Designing a minibinder for a Pneumocystis Swi5-domain protein

A tyrosine stood out on the helical face of the target, a Swi5-domain-containing protein from Pneumocystis. Its aromatic ring lay in a stripe of mostly hydrophobic side chains, bordered by charged ones.

Target sequence, possibly one domain of the protein: MMECDSLNLKTLENKVLSLEARLNELTEKQKTLQATLKNPDATSTVKQHIVLLHTYNEIRDVALGLMGKIADQERCRVVEVMDRFGITKDD

Starting binder, 71 residues: QDKLEKLILKNLKAIEKAIKEIAEGDDEGDESVDDNYKEFAEDAIKALDRIDDEDNEDFKKIKKRLKKAAS

This is the structural model for those sequences.
């Protein structure tokens, strides 16, 4: 009985040492990834995305306005003109 | 992102195609309609200029095409 308990403790100690080694490896990997995320290029990417979004909205509004004028001139529905030029509302 | 750039290109190509089809049709009767369509191209070019610092080649190409259609 006492020898079985001793074997369990030895097995648990080995598992703890293995887990500690894994924790150290994961901690170093996290540290490296975190340094990459603080790159100034990441900040510039966010600003560029905002500019792209504004530009897209503006150009989409121009396209829809043009499609509306064409639909009015041809006396058809704007949806029909949008389909002709490949523009959808989700765009 | 690349997805937004593709959406921008898609809408710009649709604008150019529409202006080109209007130009291929007879413009015999309505000068004000031509001026309005040119304004759409100019507005699209102005919006595209906002991303000037990171223009890719596709944006440069469509921008030139829109300028030609507006002239």
């Amino acid at each position: 009985m006492m020898e079985c308990d001793s074997l369990n403790l030895k097995t648990l100690e080995n598992k703890v040492l293995s887990l500690e080694a894994r924790l150290n490896e994961l901690t170093e990997k996290q540290k490296t990834l975190q340094a990459t995320l603080k790159n100034p290029d990441a900040t510039s990417t966010v600003k560029q995305h905002i500019v792209l979004l504004h530009t897209y909205n503006e150009i989409r509004d121009v396209a829809l306005g043009l499609m509306g004028k064409i639909a009015d001139q041809e006396r058809c529905r704007v949806v029909e003109v949008m389909d002709r030029f490949g523009i959808t509302k989700d765009d | 992102q690349d997805k937004l750039e593709k959406l921008i290109l898609k809408n710009l190509k649709a604008i150019e195609k529409a202006i080109k089809e209007i130009a291929e049709g007879d413009d015999e009767g309505d000068e004000s309609v031509d001026d309005n369509y040119k304004e759409f191209a100019e507005d699209a070019i102005k919006a595209l200029d906002r991303i000037d610092d990171e223009d890719n080649e596709d944006f440069k190409k469509i921008k030139k095409r829109l300028k030609k259609a507006a002239s």

All structures and binding outcomes described here came from computation, not measurement.

The binder's first helix ran from the target's Leu52 and that tyrosine, Tyr56, past Ile59 and Leu66 to Phe85. Its second helix lay along the target's Glu58, Val62 and Lys69. Every substitution was made in the binder, and each variant was compared with the reference, the best design up to that point.

1. The first variant changed tyrosine 37 to phenylalanine and arginine 50 to glutamine, both in the second helix. Tyr37 had grazed the target's Leu66, and Arg50 had formed a salt bridge with its Glu58. The variant ranked level with the starting design, which remained the reference. Phe37 lay against the target's Leu66, Lys69 and Gln73, while Gln50 hydrogen-bonded to Glu58. Better packing may have offset the lost charge pair, or neither change mattered much.

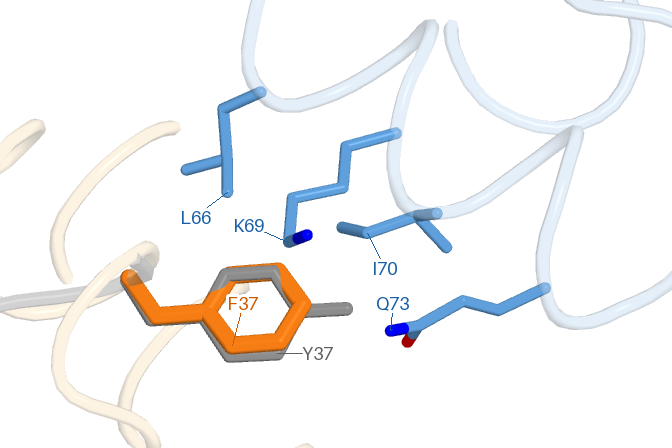
Tyrosine 37 to phenylalanine, with the old side chain in gray, the new in orange, and the target's Leu66, Lys69, Ile70 and Gln73 in blue. Throughout, dashed lines are the polar contacts of just the one model drawn; only those that persist from model to model count as bonds in the text.

2. Asparagine 11, in the first helix, went to tryptophan. The asparagine had only brushed the target, near Tyr56, Arg60, Ala63 and Ile87. Predicted binding was essentially unchanged, and the reference stood. The large ring met all of those residues and the target's Leu64, and the binder's Lys10 gained contact with Ile87. There was evidently room here, but filling it brought no advantage.

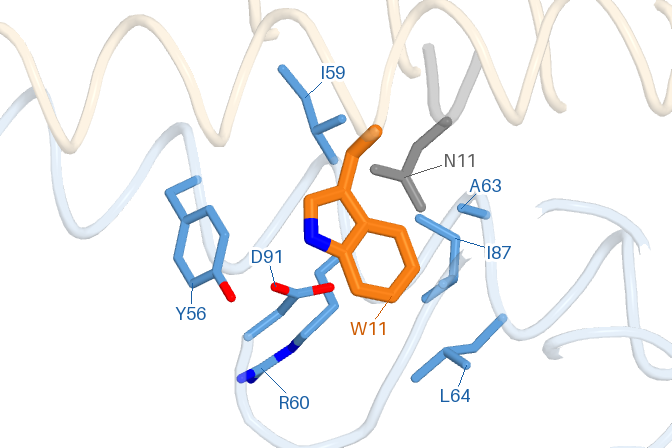
Asparagine 11 to tryptophan, among the target's Tyr56, Arg60, Ala63, Leu64 and Ile87.

3. Leucine 7 to lysine was paired with isoleucine 51 to valine. Leu7, in the first helix, had touched the target's Tyr56 and Asp91, and Ile51, in a loop, its Leu52 and Thr55. This variant was predicted to bind better and became the reference. The binder's Val51 kept the same partners, while Lys7 stayed against Tyr56 and hydrogen-bonded to the backbone of the target's Asp90. Lysine's hydrocarbon stem and charged tip plausibly suited a spot between a ring and an acidic tail, though neither substitution was tested alone.

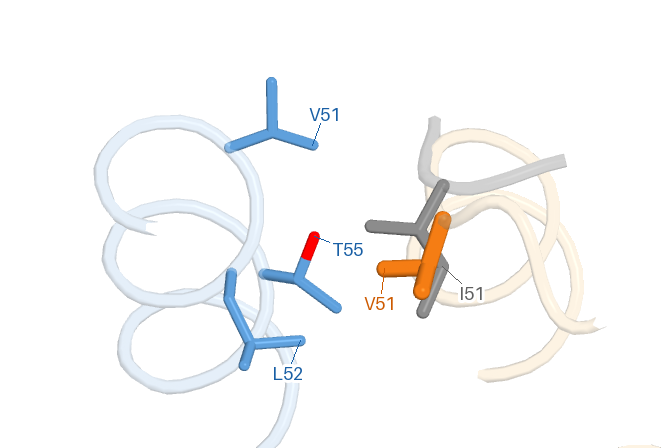
Isoleucine 51 to valine in the binder, beside the target's Val51, Leu52 and Thr55.

4. Next came lysine 7 to phenylalanine and phenylalanine 40 to valine. Lys7 had contacted the target's Tyr56 and Asp90, while Phe40, in the second helix, had covered its Val62, Gly65, Leu66 and Lys69. The variant scored below the reference and was dropped. Phe7 kept Tyr56 but could not make the hydrogen bond, and Val40 reached only Val62 and Leu66. Either loss could have been responsible, as glycine leaves a hollow that a ring covers more readily than a short side chain.

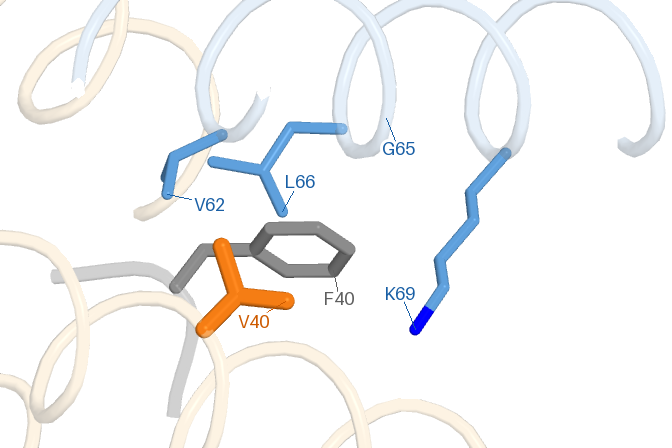
Phenylalanine 40 to valine, opposite the target's Val62, Gly65, Leu66 and Lys69.

5. Leucine 12 to isoleucine, in the first helix, accompanied alanine 44 to leucine, in the second. Leu12 had rested on the target's Ile59, and Ala44 had lightly touched its Ile59 and Val62. The result was a far poorer predicted binder and was discarded. No reliable placement on the target emerged, so there were no contacts to explain it. Crowding near Ile59 was one possibility.

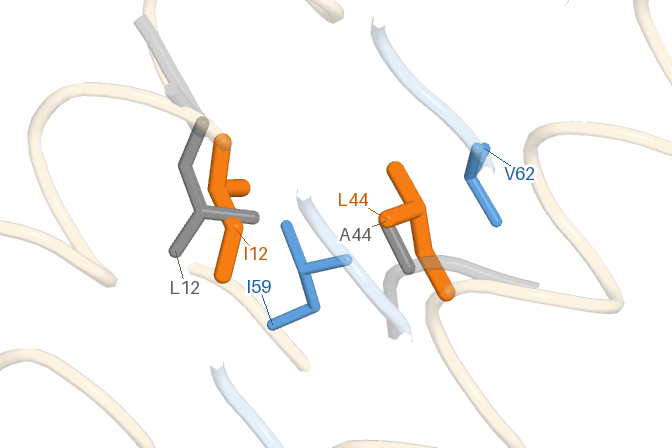
Alanine 44 to leucine and leucine 12 to isoleucine, with the target's Ile59 and Val62.

6. This variant changed glutamate 21 to tryptophan and phenylalanine 40 to tryptophan. Glu21, late in the first helix, had touched the target's Phe85, and Phe40 had spanned Val62 to Lys69. It scored on a par with the reference and was not kept. The binder settled differently, with Trp21 against the target's Ile70 and Phe85, and Trp40 against Lys69, Ile70 and Gln73. The larger rings seemed to exchange one set of contacts for a comparable one.

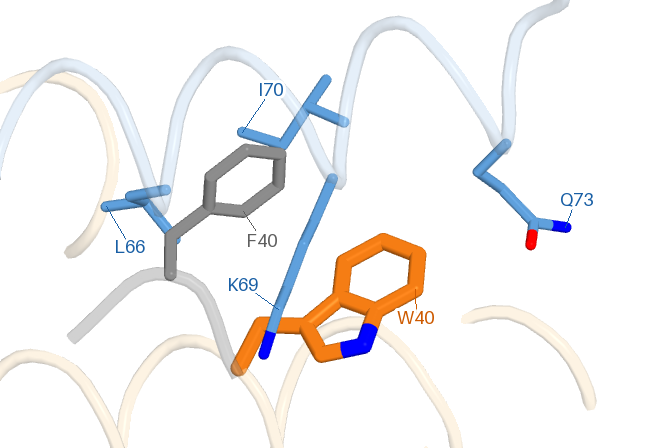
Phenylalanine 40 to tryptophan near the target's Leu66, Lys69, Ile70 and Gln73, with the old binder superimposed on the new pose.

7. Isoleucine 19 to valine, in the first helix, was combined with asparagine 36 to glutamate, in the second. The old residues had made only glancing contact, Ile19 with the target's Leu66 and Asn36 with its Lys69. The variant ranked higher and took over as the reference. Val19 remained marginal, whereas Glu36 lay against Lys69 and formed a salt bridge with it. That charge pair was the likelier cause, although the valine's share was not separated.

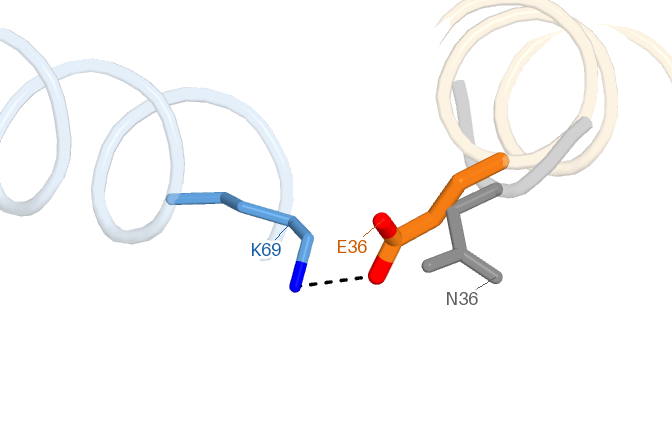
Asparagine 36 to glutamate, next to the target's Lys69.

8. Asparagine 11 to leucine was tried alone, where the asparagine now touched the target's Ala63. The variant was predicted to bind worse and was set aside. Leu11 reached the target's Tyr56, Ile59, Arg60 and Ile87, but the binder's Lys10 lost contact with Ile87. Leucine may have disturbed this partly polar corner in a way that tryptophan, tested in an earlier background, had not.

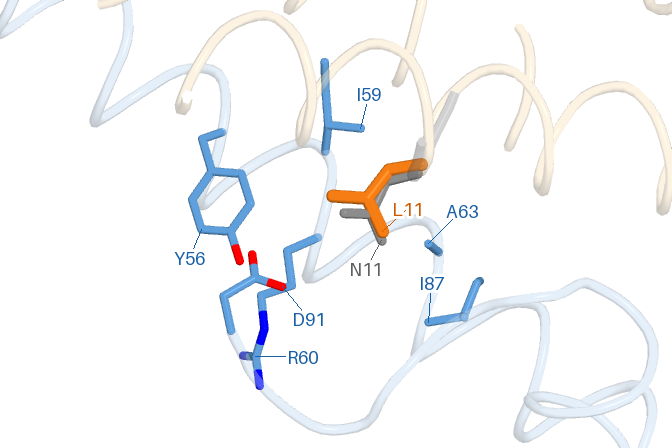
Asparagine 11 to leucine, with the target's Tyr56, Ile59, Arg60, Ala63 and Ile87.

9. Lysine 17, a first-helix residue lying against the target's Phe85, went to arginine. The ranking hardly moved, and lysine was retained. Arg17 made the same contact, probably because both side chains can lay a long stem across a ring.

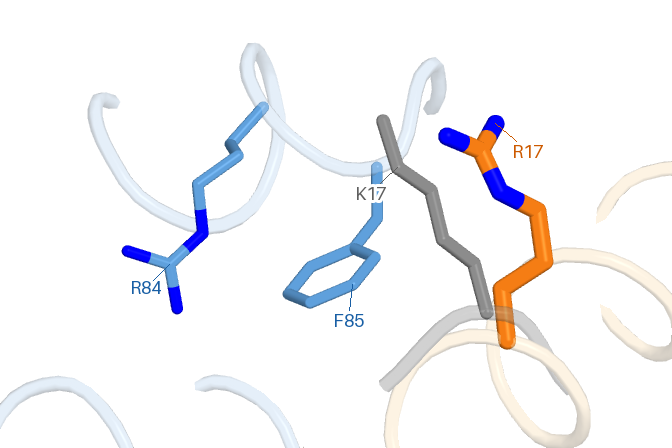
Lysine 17 to arginine, beside the target's Arg84 and Phe85.

10. Phenylalanine 40 to tyrosine added a hydroxyl to the ring covering the target's Val62, Gly65, Leu66 and Lys69. The variant was an equally good predicted binder and did not replace the reference. Tyr40 kept all those partners, suggesting that the ring did the work and the hydroxyl was merely tolerated.

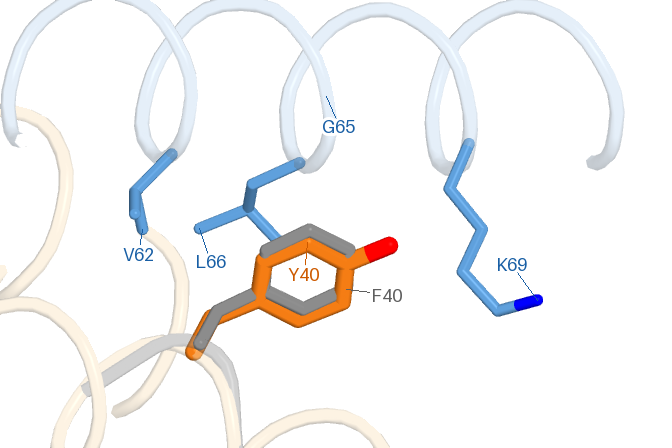
Phenylalanine 40 to tyrosine, facing the target's Val62, Gly65, Leu66 and Lys69.

11. At the binder's amino terminus, glutamine 1 went to serine. The glutamine had leaned on the target's Leu52. This variant scored above the reference and replaced it. Ser1 only skimmed the target's His49 and Leu52, so the contacts did not explain the gain. Serine often caps the start of a helix, which may have helped.

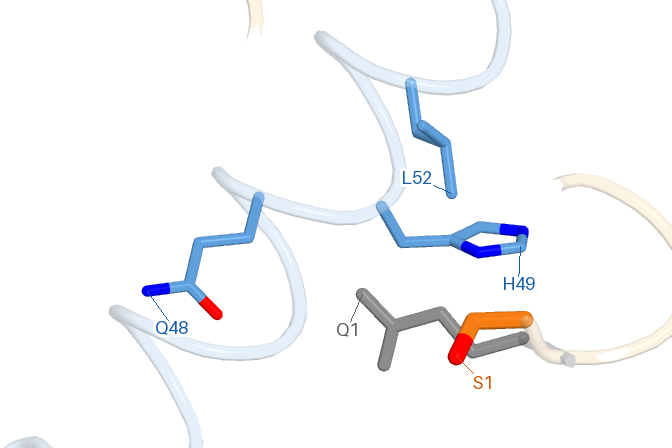
Glutamine 1 to serine, near the target's Gln48, His49 and Leu52.

12. Leucine 4 to asparagine and isoleucine 15 to methionine both altered the first helix. Leu4 had sat against the target's Leu52, Leu53 and Tyr56, and Ile15 against its Val62, Ala63 and Leu66. The variant ranked far lower and was rejected. Its position on the target could not be modelled with confidence. A polar amide in a hydrophobic patch was a plausible cause, but the longer, more flexible methionine could also have contributed.

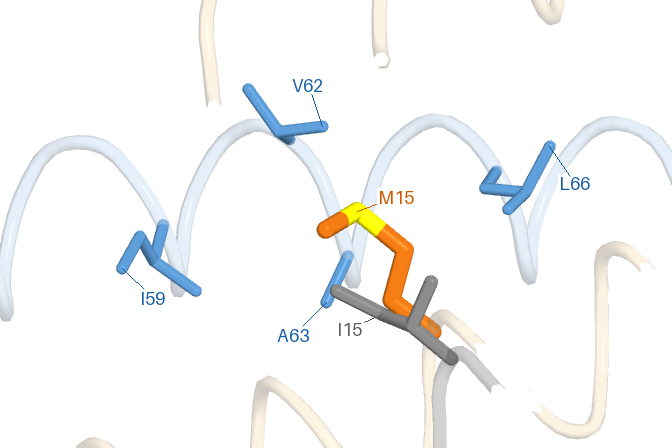
Isoleucine 15 to methionine, with the target's Ile59, Val62, Ala63 and Leu66.

13. Leucine 12 to valine came with lysine 17 to isoleucine. Leu12 had touched the target's Ile59, while Lys17 lay on its Phe85 and, in this reference, hydrogen-bonded to the Arg84 backbone. The variant scored about the same and was not adopted. Both hydrophobic contacts survived, though that hydrogen bond did not. Position 12 thus accepted a branched valine, hinting that Leu44 had been the greater problem in variant 5.

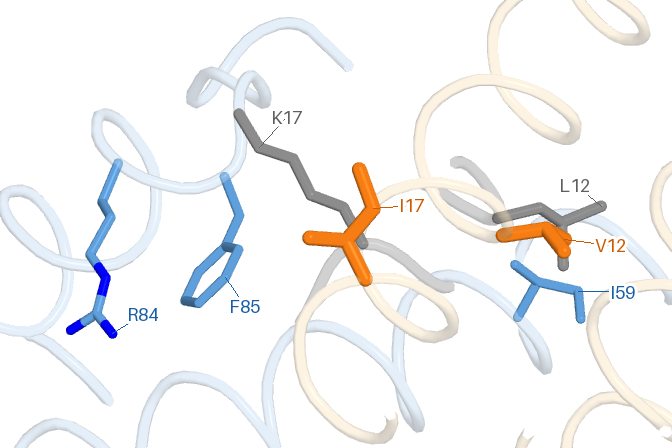
Lysine 17 to isoleucine and leucine 12 to valine, with the target's Ile59, Arg84 and Phe85.

14. Serine 1 to tryptophan was joined by alanine 14 to isoleucine. Ser1 had been loosely near the target's His49 and Leu52, and Ala14, midway along the first helix, had nestled against its Phe85 and Ile87. The variant was predicted to bind much worse and was abandoned. Trp1 hydrogen-bonded to the target's His49 and Ile14 also reached Met67, but the binder's Lys10, Asn11 and Ala47 each lost a contact. Added bulk at position 14 may have wedged the surfaces apart, though tryptophan could have shared the blame.

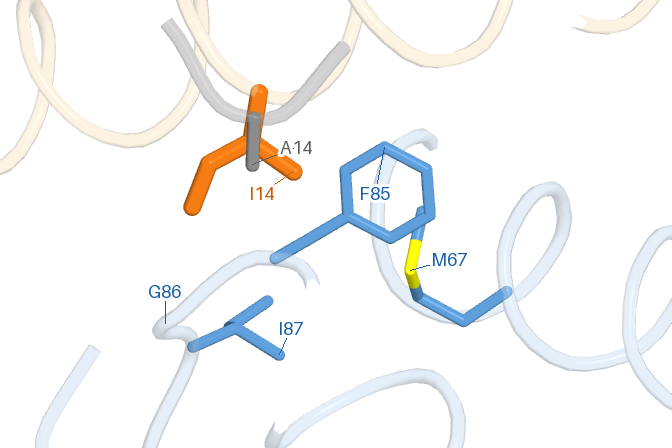
Alanine 14 to isoleucine, against the target's Met67, Phe85, Gly86 and Ile87.

15. Alanine 18 to methionine, in the first helix, was tested with alanine 44 to leucine. Ala18 had contacted the target's Leu66 and Phe85, and Ala44 had just reached its Ile59 and Val62. The variant scored far below the reference, which stayed. Met18 extended to the target's Ala63, Met67 and Ile70, and Leu44 pressed on Ile59 and Val62. The binder moved, however, and its Ala14 left Phe85 while its Phe40 left Gly65. One or both alanines probably allowed a close approach that larger residues prevented.

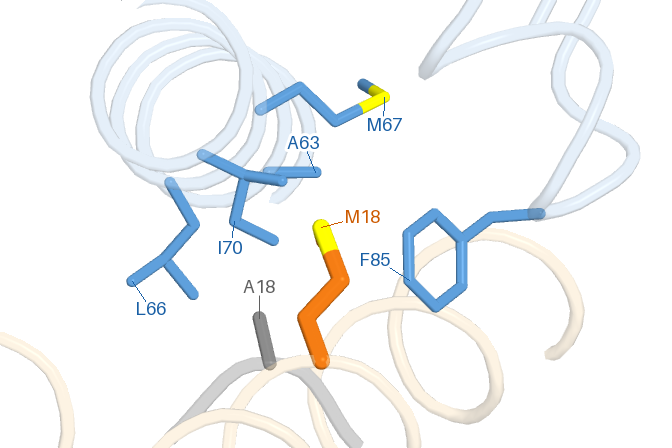
Alanine 18 to methionine among the target's Ala63, Leu66, Met67, Ile70 and Phe85, with the old binder superimposed on the new pose.

16. Lysine 10 to asparagine was paired with asparagine 11 to methionine. Lys10 had touched the target's Ile87 and formed a salt bridge with its Asp91, while Asn11 had touched Ala63 and hydrogen-bonded to the Asp91 backbone. This was a poorer predicted binder and was not carried forward. Asn10 found no lasting partner, Met11 lay against the target's Tyr56, Arg60 and Ile87, and the binder's Lys7 lost its bond to Asp90. Losing these polar links to the target's tail probably outweighed the new packing.

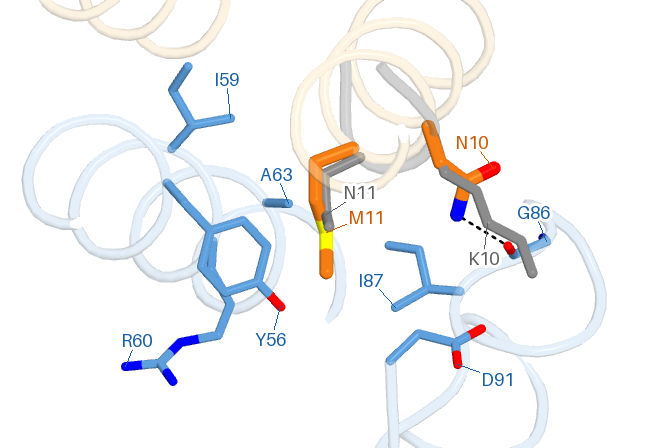
Asparagine 11 to methionine and lysine 10 to asparagine, with the target's Tyr56, Arg60, Ile87 and Asp91.

17. Asparagine 11 to isoleucine was combined with glutamate 21 to glutamine. Asn11 had engaged the target's Ala63 and Asp91, and Glu21 its Phe85. The variant ranked lower, leaving the reference in place. Gln21 kept its contact, while Ile11 met the target's Tyr56, Ile59, Arg60 and Asp91 without the hydrogen bond. As with leucine, the binder's Lys10 came away from Ile87, making position 11 the likelier cause.

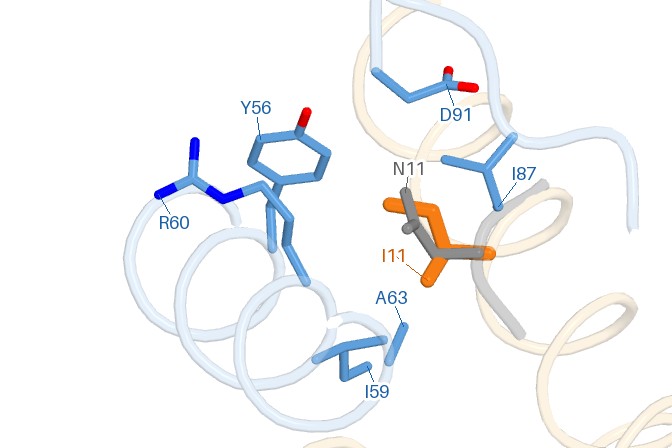
Asparagine 11 to isoleucine, surrounded by the target's Tyr56, Ile59, Arg60, Ala63 and Asp91.

The best design was variant 11, which ranked far higher than the start and had a confidently predicted interface. It carried glutamine 1 to serine, leucine 7 to lysine, isoleucine 19 to valine, asparagine 36 to glutamate and isoleucine 51 to valine.

Final binder: SDKLEKKILKNLKAIEKAVKEIAEGDDEGDESVDDEYKEFAEDAIKALDRVDDEDNEDFKKIKKRLKKAAS

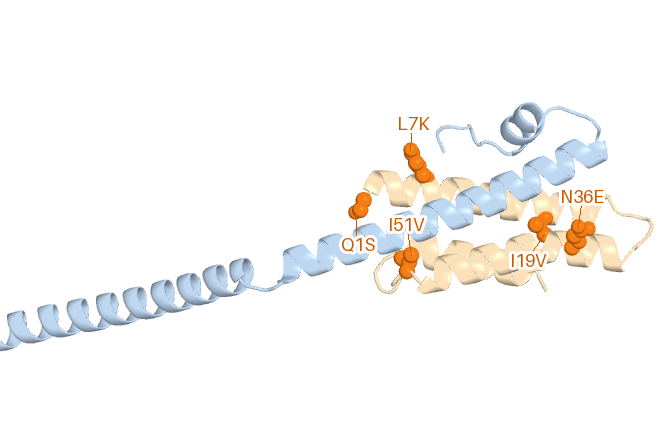
The final complex, with the target in pale blue, the binder in pale orange and the side chains that differ from the start as orange spheres.

The predictions favored a closely fitting hydrophobic center. The binder's Leu4 and Ile8 met the target around Leu52 and Tyr56, Leu12 met Ile59, and Ile15 met Val62, Ala63 and Leu66. An aromatic ring at binder position 40, either phenylalanine or tyrosine, covered the target's Gly65. Small residues appeared to suit binder positions 14, 18 and 44, although none was enlarged in isolation.

At the edges, the predictions favored complementary polar groups: the binder's Lys7, Lys10 and Asn11 toward the target's Asp90 and Asp91, and its Glu36 opposite Lys69. Serine was preferred at binder position 1, while positions 17, 21, 37 and 50 seemed more forgiving. The changes to avoid, on this evidence, were a polar residue at position 4, a short one at 40, aliphatic replacements for Asn11, and extra bulk at the close-fitting alanines.